# Side-chain edits in a minibinder against a Johnsonvirus virion structural protein

A tyrosine, the only aromatic residue at the site, sits at the end of a β-strand in the target, a virion structural protein from Johnsonvirus. That strand and a short N-terminal helix form the surface facing an 84-residue minibinder.

Target sequence: MDMVSLALSGTQERGNTDREFHISITLIGLTKPLRGVVDADSHPHVAFREYELSRNGSWVAVEAPPRYILREGITSAQILYLDGVP

Starting binder: MKKRKFRSIEFRVLGFLVRISKKKDSKRKLRISSINFNFPRDTNSVKVTVNFSDGSSVEIDLDADGNVEVRAIPDVEVEAVRLQ

Co-folded model of the target and the binder:
């Protein structure tokens, strides 16, 4: 049973389908959450493209290949709409 | 910049298909600001929190045994259906 598969690939909102969002995830063994977007959903992993806060205050993609994260290692996931409250 | 009101959202988690819909007779203007999925340790459960921009929220507790608990504002309906 995949406890986290939906948070990263299957959420749909009707009435506002073009809202931009990032995903913040917490992993077993890491103290800092990761923020980014899902590039690909390849069971049992997700290809996660990290974003970082730049000097000018905007979130930008990290200049690196996507991180392959085991779904079972995710303890929480949060969908953060960029046009919502910070 | 277009701002659209929330109508419904659906997702799959822990073998459930969950749908949260604004009730047709509600005039409340709802907008989702965030959605949180928390997987408590040593359980086969998930707590889902849908946060609206006005500070209200919907909380759904699901477990692998098929139990569902919902705490929602009166303006929404929550359906949770066990997938085979």
């Amino acid at each position: 049973m995949d406890m986290v598969s939906l948070a990263l690939s299957g959420t749909q909102e009707r009435g506002n389908t073009d809202r931009e969002f990032h995903i913040s995830i917490t992993l077993i063994g890491l103290t800092k959450p990761l923020r980014g977007v899902v590039d690909a959903d390849s069971h049992p992993h997700v290809a996660f493209r990290e974003y970082e806060l730049s000097r000018n205050g905007s979130w930008v993609a990290v200049e690196a290949p996507p991180r392959y994260i085991l779904r079972e290692g995710i303890t929480s996931a949060q969908i953060l709409y960029l046009d919502g409250v910070p | 910049m277009k701002k659209r009101k929330f109508r419904s959202i659906e997702f799959r988690v822990l073998g459930f298909l969950v749908r949260i819909s604004k009730k047709k007779d509600s005039k409340r203007k709802l907008r989702i600001s965030s959605i949180n999925f928390n997987f408590p340790r040593d359980t086969n459960s998930v707590k889902v929190t849908v946060n609206f921009s006005d500070g209200s929220s919907v909380e759904i507790d699901l477990d692998a045994d098929g139990n569902v608990e919902v705490r929602a504002i009166p303006d929404v309906e929550v359906e949770a259906v066990r997938l085979q």

All structures here are computed, and each effect on binding reflects a prediction model's assessment of the interface, not a measurement.

Initially, binder residues S33, I35, F37 and F39 pair through their backbones with target Y81, I79, A77 and T75, while the binder's first strand lies against target L6. Each mutant is built on and compared with the parent sequence, the best design so far, which only an improvement replaces.

## S34T and I35T

In the binder's pairing strand, S34 grazes target Q78 through Y81, while I35 meets target I79 through backbone and side chain. Together, S34T and I35T likely make a much looser binder. T35 keeps both interactions and T34 remains peripheral. A hydroxyl may be unwelcome beside the nonpolar I79, although this mutant cannot separate the edits.

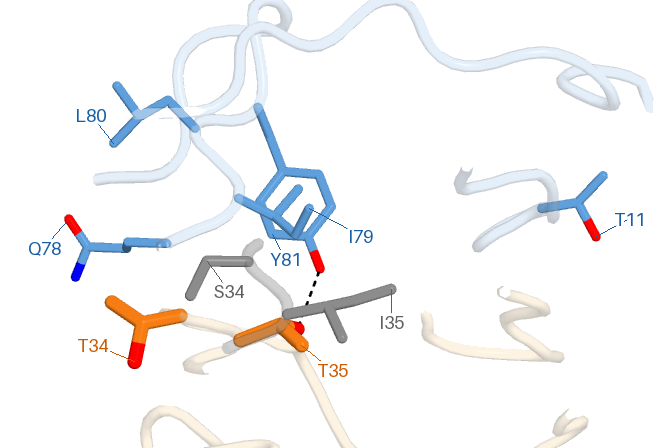
S34T and I35T near target Q78, I79, L80 and Y81, with old side chains gray, new ones orange and target residues blue. In every panel, a dashed line is a polar contact in that particular model; the text counts only contacts that most of the models share.

## A64L

Binder A64 lies in a loop without lasting target contact. With A64L, the predicted hold on the target loosens. Leucine makes no lasting contact either, so the interface offers no explanation.

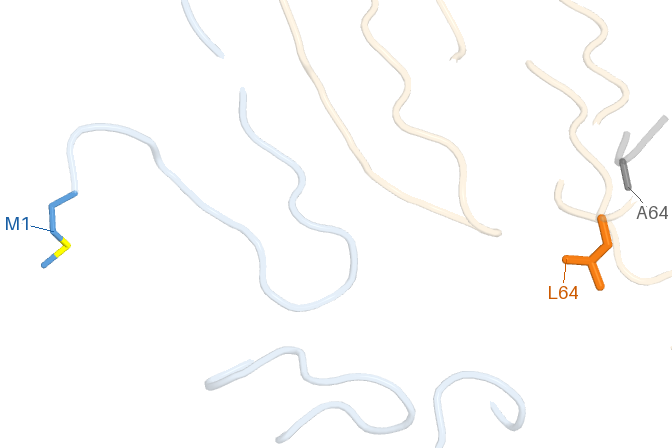
A64L shown with target M1.

## K5S

Binder K5, another loop residue, has no persistent partner on the target. Relative to the parent sequence, K5S is predicted to disfavor complex formation. The binder shifts, S5 brushes target E13, and binder F37 reaches target L6. These additions do not account for the loss.

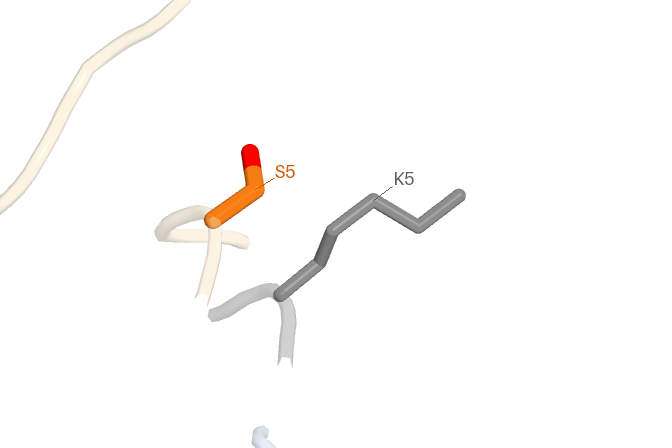
K5S, with no target residue close enough to be drawn.

## R4E and F37L

Binder R4 rests against target N16, and F37 contacts target A7 while pairing with A77. Bearing R4E and F37L, the binder is expected to bind far less strongly. The model cannot place it reliably, leaving no contacts to interpret. Charge reversal near target R14 and R19, the smaller side chain at 37, or both could be responsible.

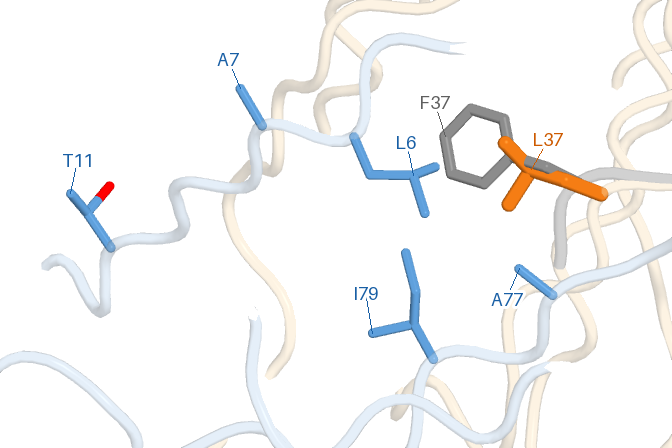
F37L beside target L6, A7, A77 and I79.

## F39H

At the end of the pairing strand, binder F39 lies against target M3 and T75 and pairs with the T75 backbone. F39H likely makes a much tighter binder, and it enters the parent sequence.

H39 keeps the backbone bond and M3 contact but trades side-chain contact with T75 for target M1. As the binder resettles, its L14 reaches M1, S34 meets target L80, and N36 hydrogen-bonds to target S76, although I35 loses side-chain contact with target I79. A smaller, more polar ring may suit this junction of methionines and hydroxyl-bearing residues, letting the neighboring strand seat better.

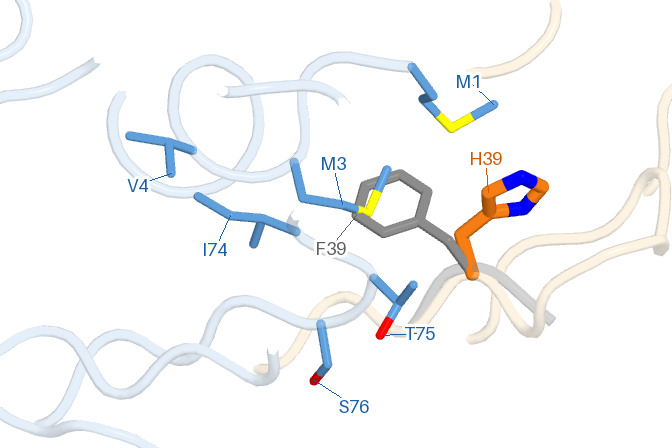
F39H among target M1, M3, T75 and S76.

## I32Y and N38D

Binder I32 leans on target Y81 and hydrogen-bonds through its backbone to target R19, while N38 contacts target S76. With I32Y and N38D, the modelled hold loosens sharply. Y32 retains Y81 but loses the R19 bond, D38 only skims the surface, and the shifted binder loses the bond from its R31 to the target D83 backbone. The bulky ring may displace this loop, though the new charge could also contribute.

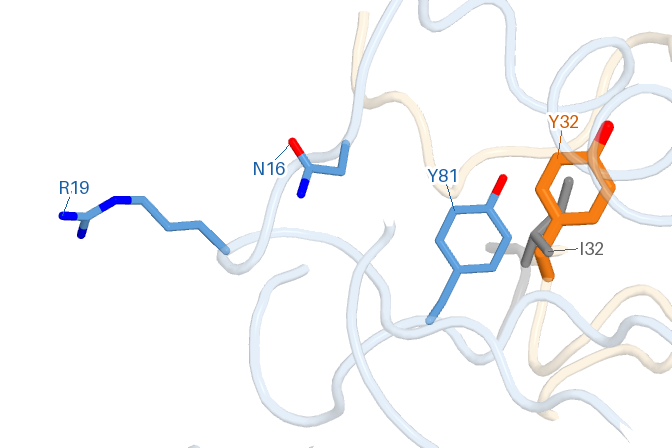
I32Y beside target N16, R19 and Y81.

## V13T and S34T

Binder V13, in the first strand, touches target L6, and S34 now lies against target Q78 and L80. In the prediction, V13T and S34T seem to leave complex formation essentially unaffected, so neither is kept. Both threonines preserve those contacts, plausibly because they change size little. This tolerance points to I35T as the costlier partner in the first mutant, although the parent sequence has since changed.

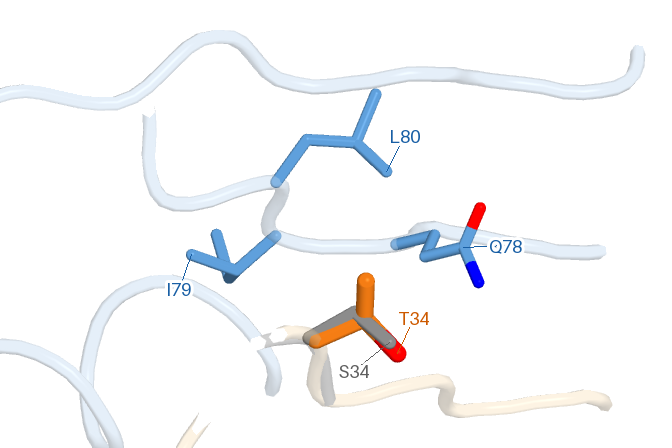
S34T beside target Q78, I79 and L80.

## F6L and V46A

Binder F6 is a loop residue with no sustained target contact, whereas V46, in the fourth strand, touches target M1. Bearing F6L and V46A, the binder is predicted to bind much less strongly. Neither new residue engages the target, and the bond between binder N36 and target S76 disappears. Alanine may be too short to reach M1, but an effect of F6L cannot be excluded.

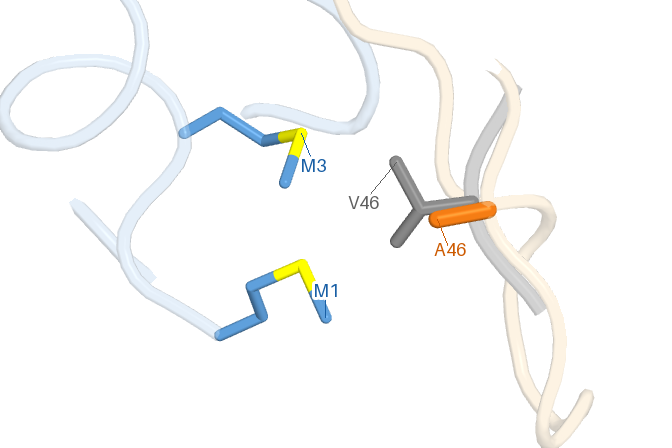
V46A near target M1 and M3.

## K5L and F37D

Binder K5 now brushes target G15, while F37 sits against target L6 and A7 and makes backbone bonds to S76 and A77. K5L and F37D likely yield a far looser binder. No dependable binding arrangement emerges. Burying a carboxylate against the nonpolar helix face is a plausible cause, though K5L may add to it.

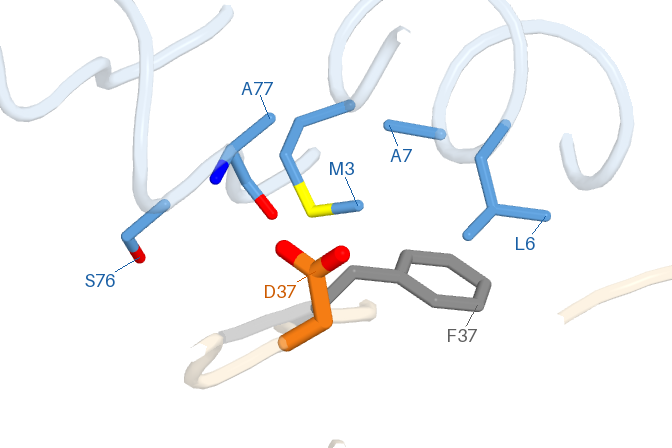
F37D, laid onto the parent sequence's pose, near target M3, L6, A7 and A77.

## I9P and F37I

Binder I9 contacts target E13 from the first strand, and F37 bridges the target's helix and strand. With I9P and F37I, the computed hold is about the same, and the parent sequence stands. P9 meets target G10, and I37 spans target M3, L6 and A7, suggesting that an aromatic ring is unnecessary. Binder F11 and I35 gain contacts, but the hydrogen bonds to target S76 and the contact between binder H39 and target M1 vanish, perhaps offsetting them.

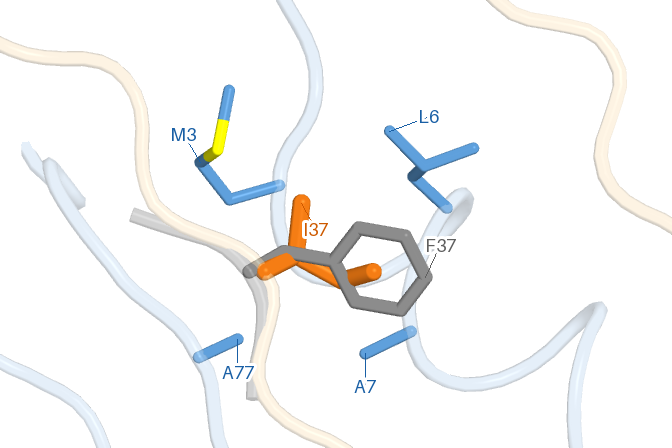
F37I against target M3, L6, A7 and A77.

## R12Y and I32Y

Binder R12 only grazes target L6, while I32 engages target R19 and Y81. Relative to the parent sequence, R12Y and I32Y are predicted to disfavor complex formation. Y12 remains marginal. Y32 again loses the R19 bond, the binder shifts, and its R31 releases the target D83 backbone. The recurring pattern suggests that tyrosine fits poorly at 32, though it is never tested alone.

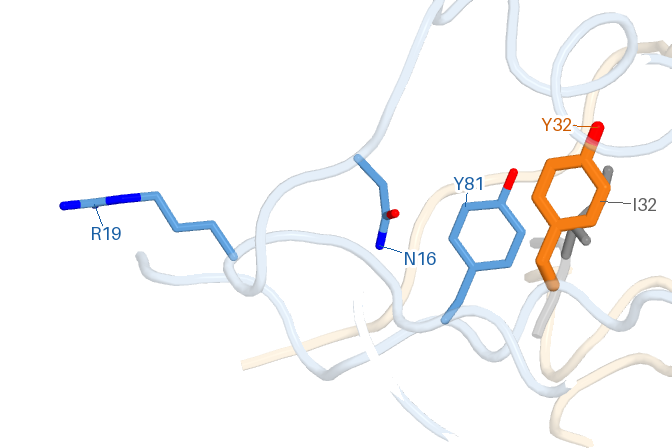
I32Y near target N16, R19 and Y81.

## R4K and F37L

Binder R4 now just skims target G15, and F37 lies against target L6 and A7. Bearing R4K and F37L, the binder is expected to bind more strongly, and both edits join F39H in the parent sequence.

K4 stays peripheral, and L37 keeps the phenylalanine's contacts, including the backbone bonds to target S76 and A77. Binder F11 gains target G10 and I35 regains target I79, although R31 loses its bond to the target D83 backbone. Leucine may let the surfaces close more snugly, but credit cannot be assigned to either edit alone. The earlier loss with F37L may therefore reflect R4E or the absence of H39.

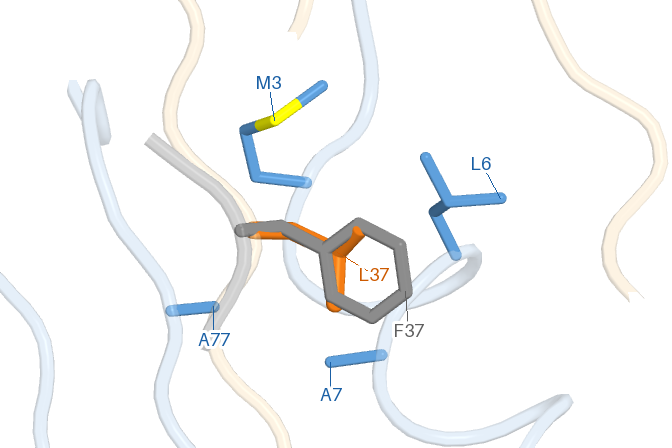
F37L beside target M3, L6, A7 and A77.

## K4Q and I35N

Binder K4 lightly touches target G15, while I35 contacts target G10 and I79 and pairs with the I79 backbone. K4Q and I35N likely make a much looser binder. The model finds no convincing placement. As with threonine, a polar group at 35 may be poorly accommodated between helix and strand, though K4Q remains a confounder.

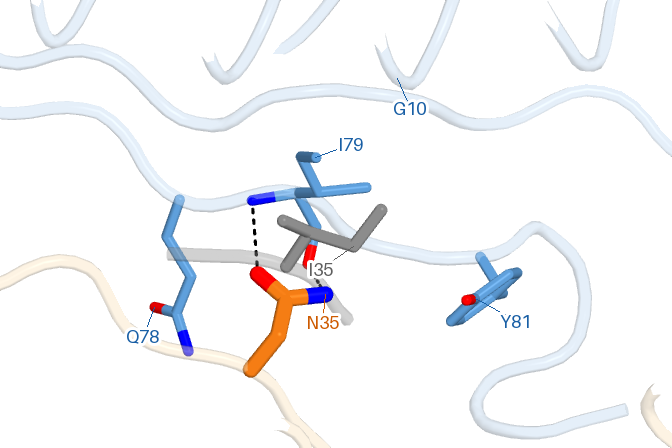
I35N near target G10, Q78, I79 and Y81.

## S8A and I35V

Binder S8 brushes target E13 and R14, and I35 lies against target G10 and I79. With S8A and I35V, the predicted hold is essentially unchanged, so neither is retained. A8 stays marginal, and V35 keeps the backbone pairing but loses the side-chain contacts. Since valine is tolerated and the similarly shaped threonine apparently is not, nonpolar character may matter more than reach.

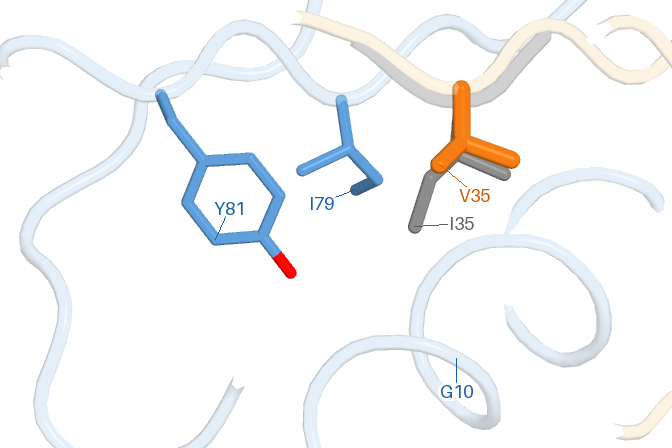
I35V near target G10, I79 and Y81.

## K4S and N38H

Binder K4 skims target G15, and N38 rests on target S76. In the model, K4S and N38H seem to leave complex formation unaffected, and the parent sequence stays. S4 settles against G15, while H38 hydrogen-bonds to the target T75 backbone. Position 4 thus appears not to need a positive charge, and 38 accepts another neutral polar residue.

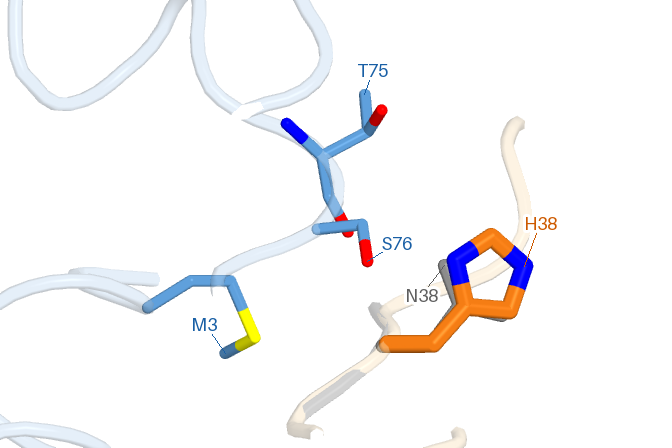
N38H near target M3, T75 and S76.

## L14P and V46A

Binder L14, in a loop, and V46 both contact target M1. Bearing L14P and V46A, the binder is predicted to bind far less strongly. P14 still touches M1, but A46 does not. Binder N36 and L37 lose their bonds to target S76, despite a new salt bridge between binder R41 and target E72. Both V46A mutants lose the N36 bond, suggesting that valine supports this end of the interface, although proline may also distort the loop.

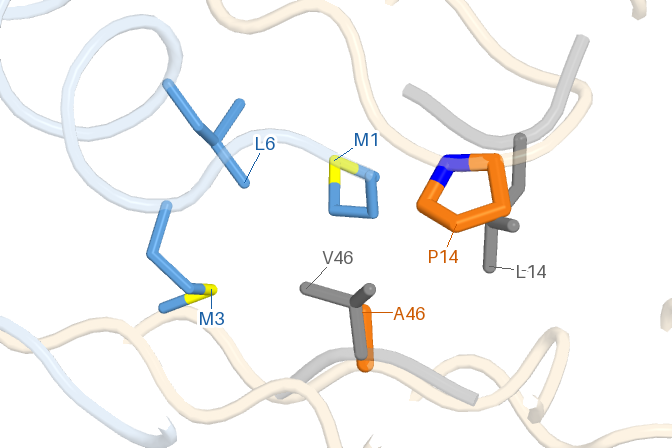
L14P and V46A near target M1, M3 and L6.

## F11E

Binder F11, in the first strand, covers target L6 and G10. F11E likely makes a far looser binder. The complex can no longer be modelled with confidence. The probable reason is that glutamate removes a broad nonpolar surface and brings charge against a helix face offering no counter-charge.

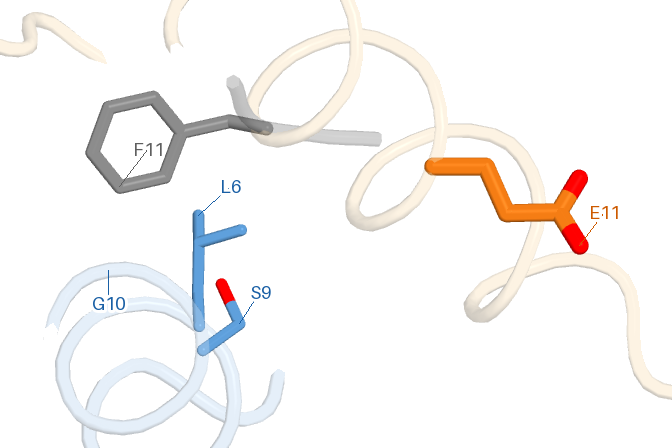
F11E, laid onto the parent sequence's pose, near target L6, S9 and G10.

## The resulting design and the target's preferences

The best design carries R4K, F37L and F39H. Its interface is modelled with confidence, and its predicted binding is far better than at the start.

Final binder: MKKKKFRSIEFRVLGFLVRISKKKDSKRKLRISSINLNHPRDTNSVKVTVNFSDGSSVEIDLDADGNVEVRAIPDVEVEAVRLQ

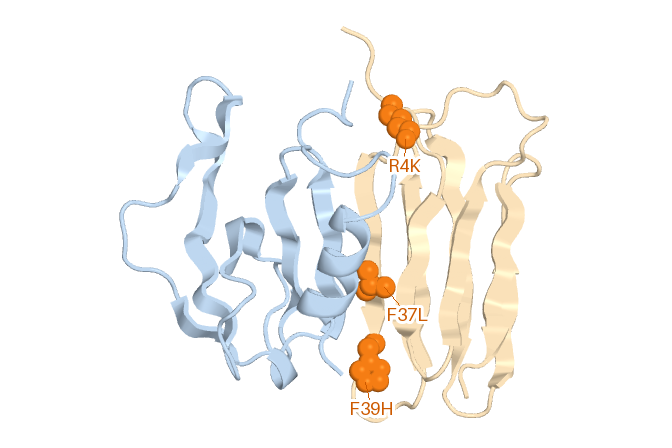
The final complex, with the target pale blue, the binder pale orange and side chains that differ from the start as orange spheres.

The predictions favor a binder strand, residues 33 to 39, that pairs with target T75 through Y81 while nonpolar side chains cover the helix at target L6, A7 and G10. They favor phenylalanine at binder position 11, isoleucine or valine at 35, and a hydrophobic residue at 37, with leucine in the best design. Histidine at 39 gives the clearest single gain, joining binder L14 and V46 around target M1. At the other end, binder I32 meets target Y81 and R19, and binder R31 forms a salt bridge with target D83.

Binder positions 34 and 38 accept neutral polar replacements, and position 4 tolerates serine. The predictions disfavor charge at 11 and, on evidence from paired edits, acidic residues at 4 or 37, polar residues at 35, tyrosine at 32 and alanine at 46. Loops with little target contact also warrant care, since K5S and A64L each weaken predicted binding.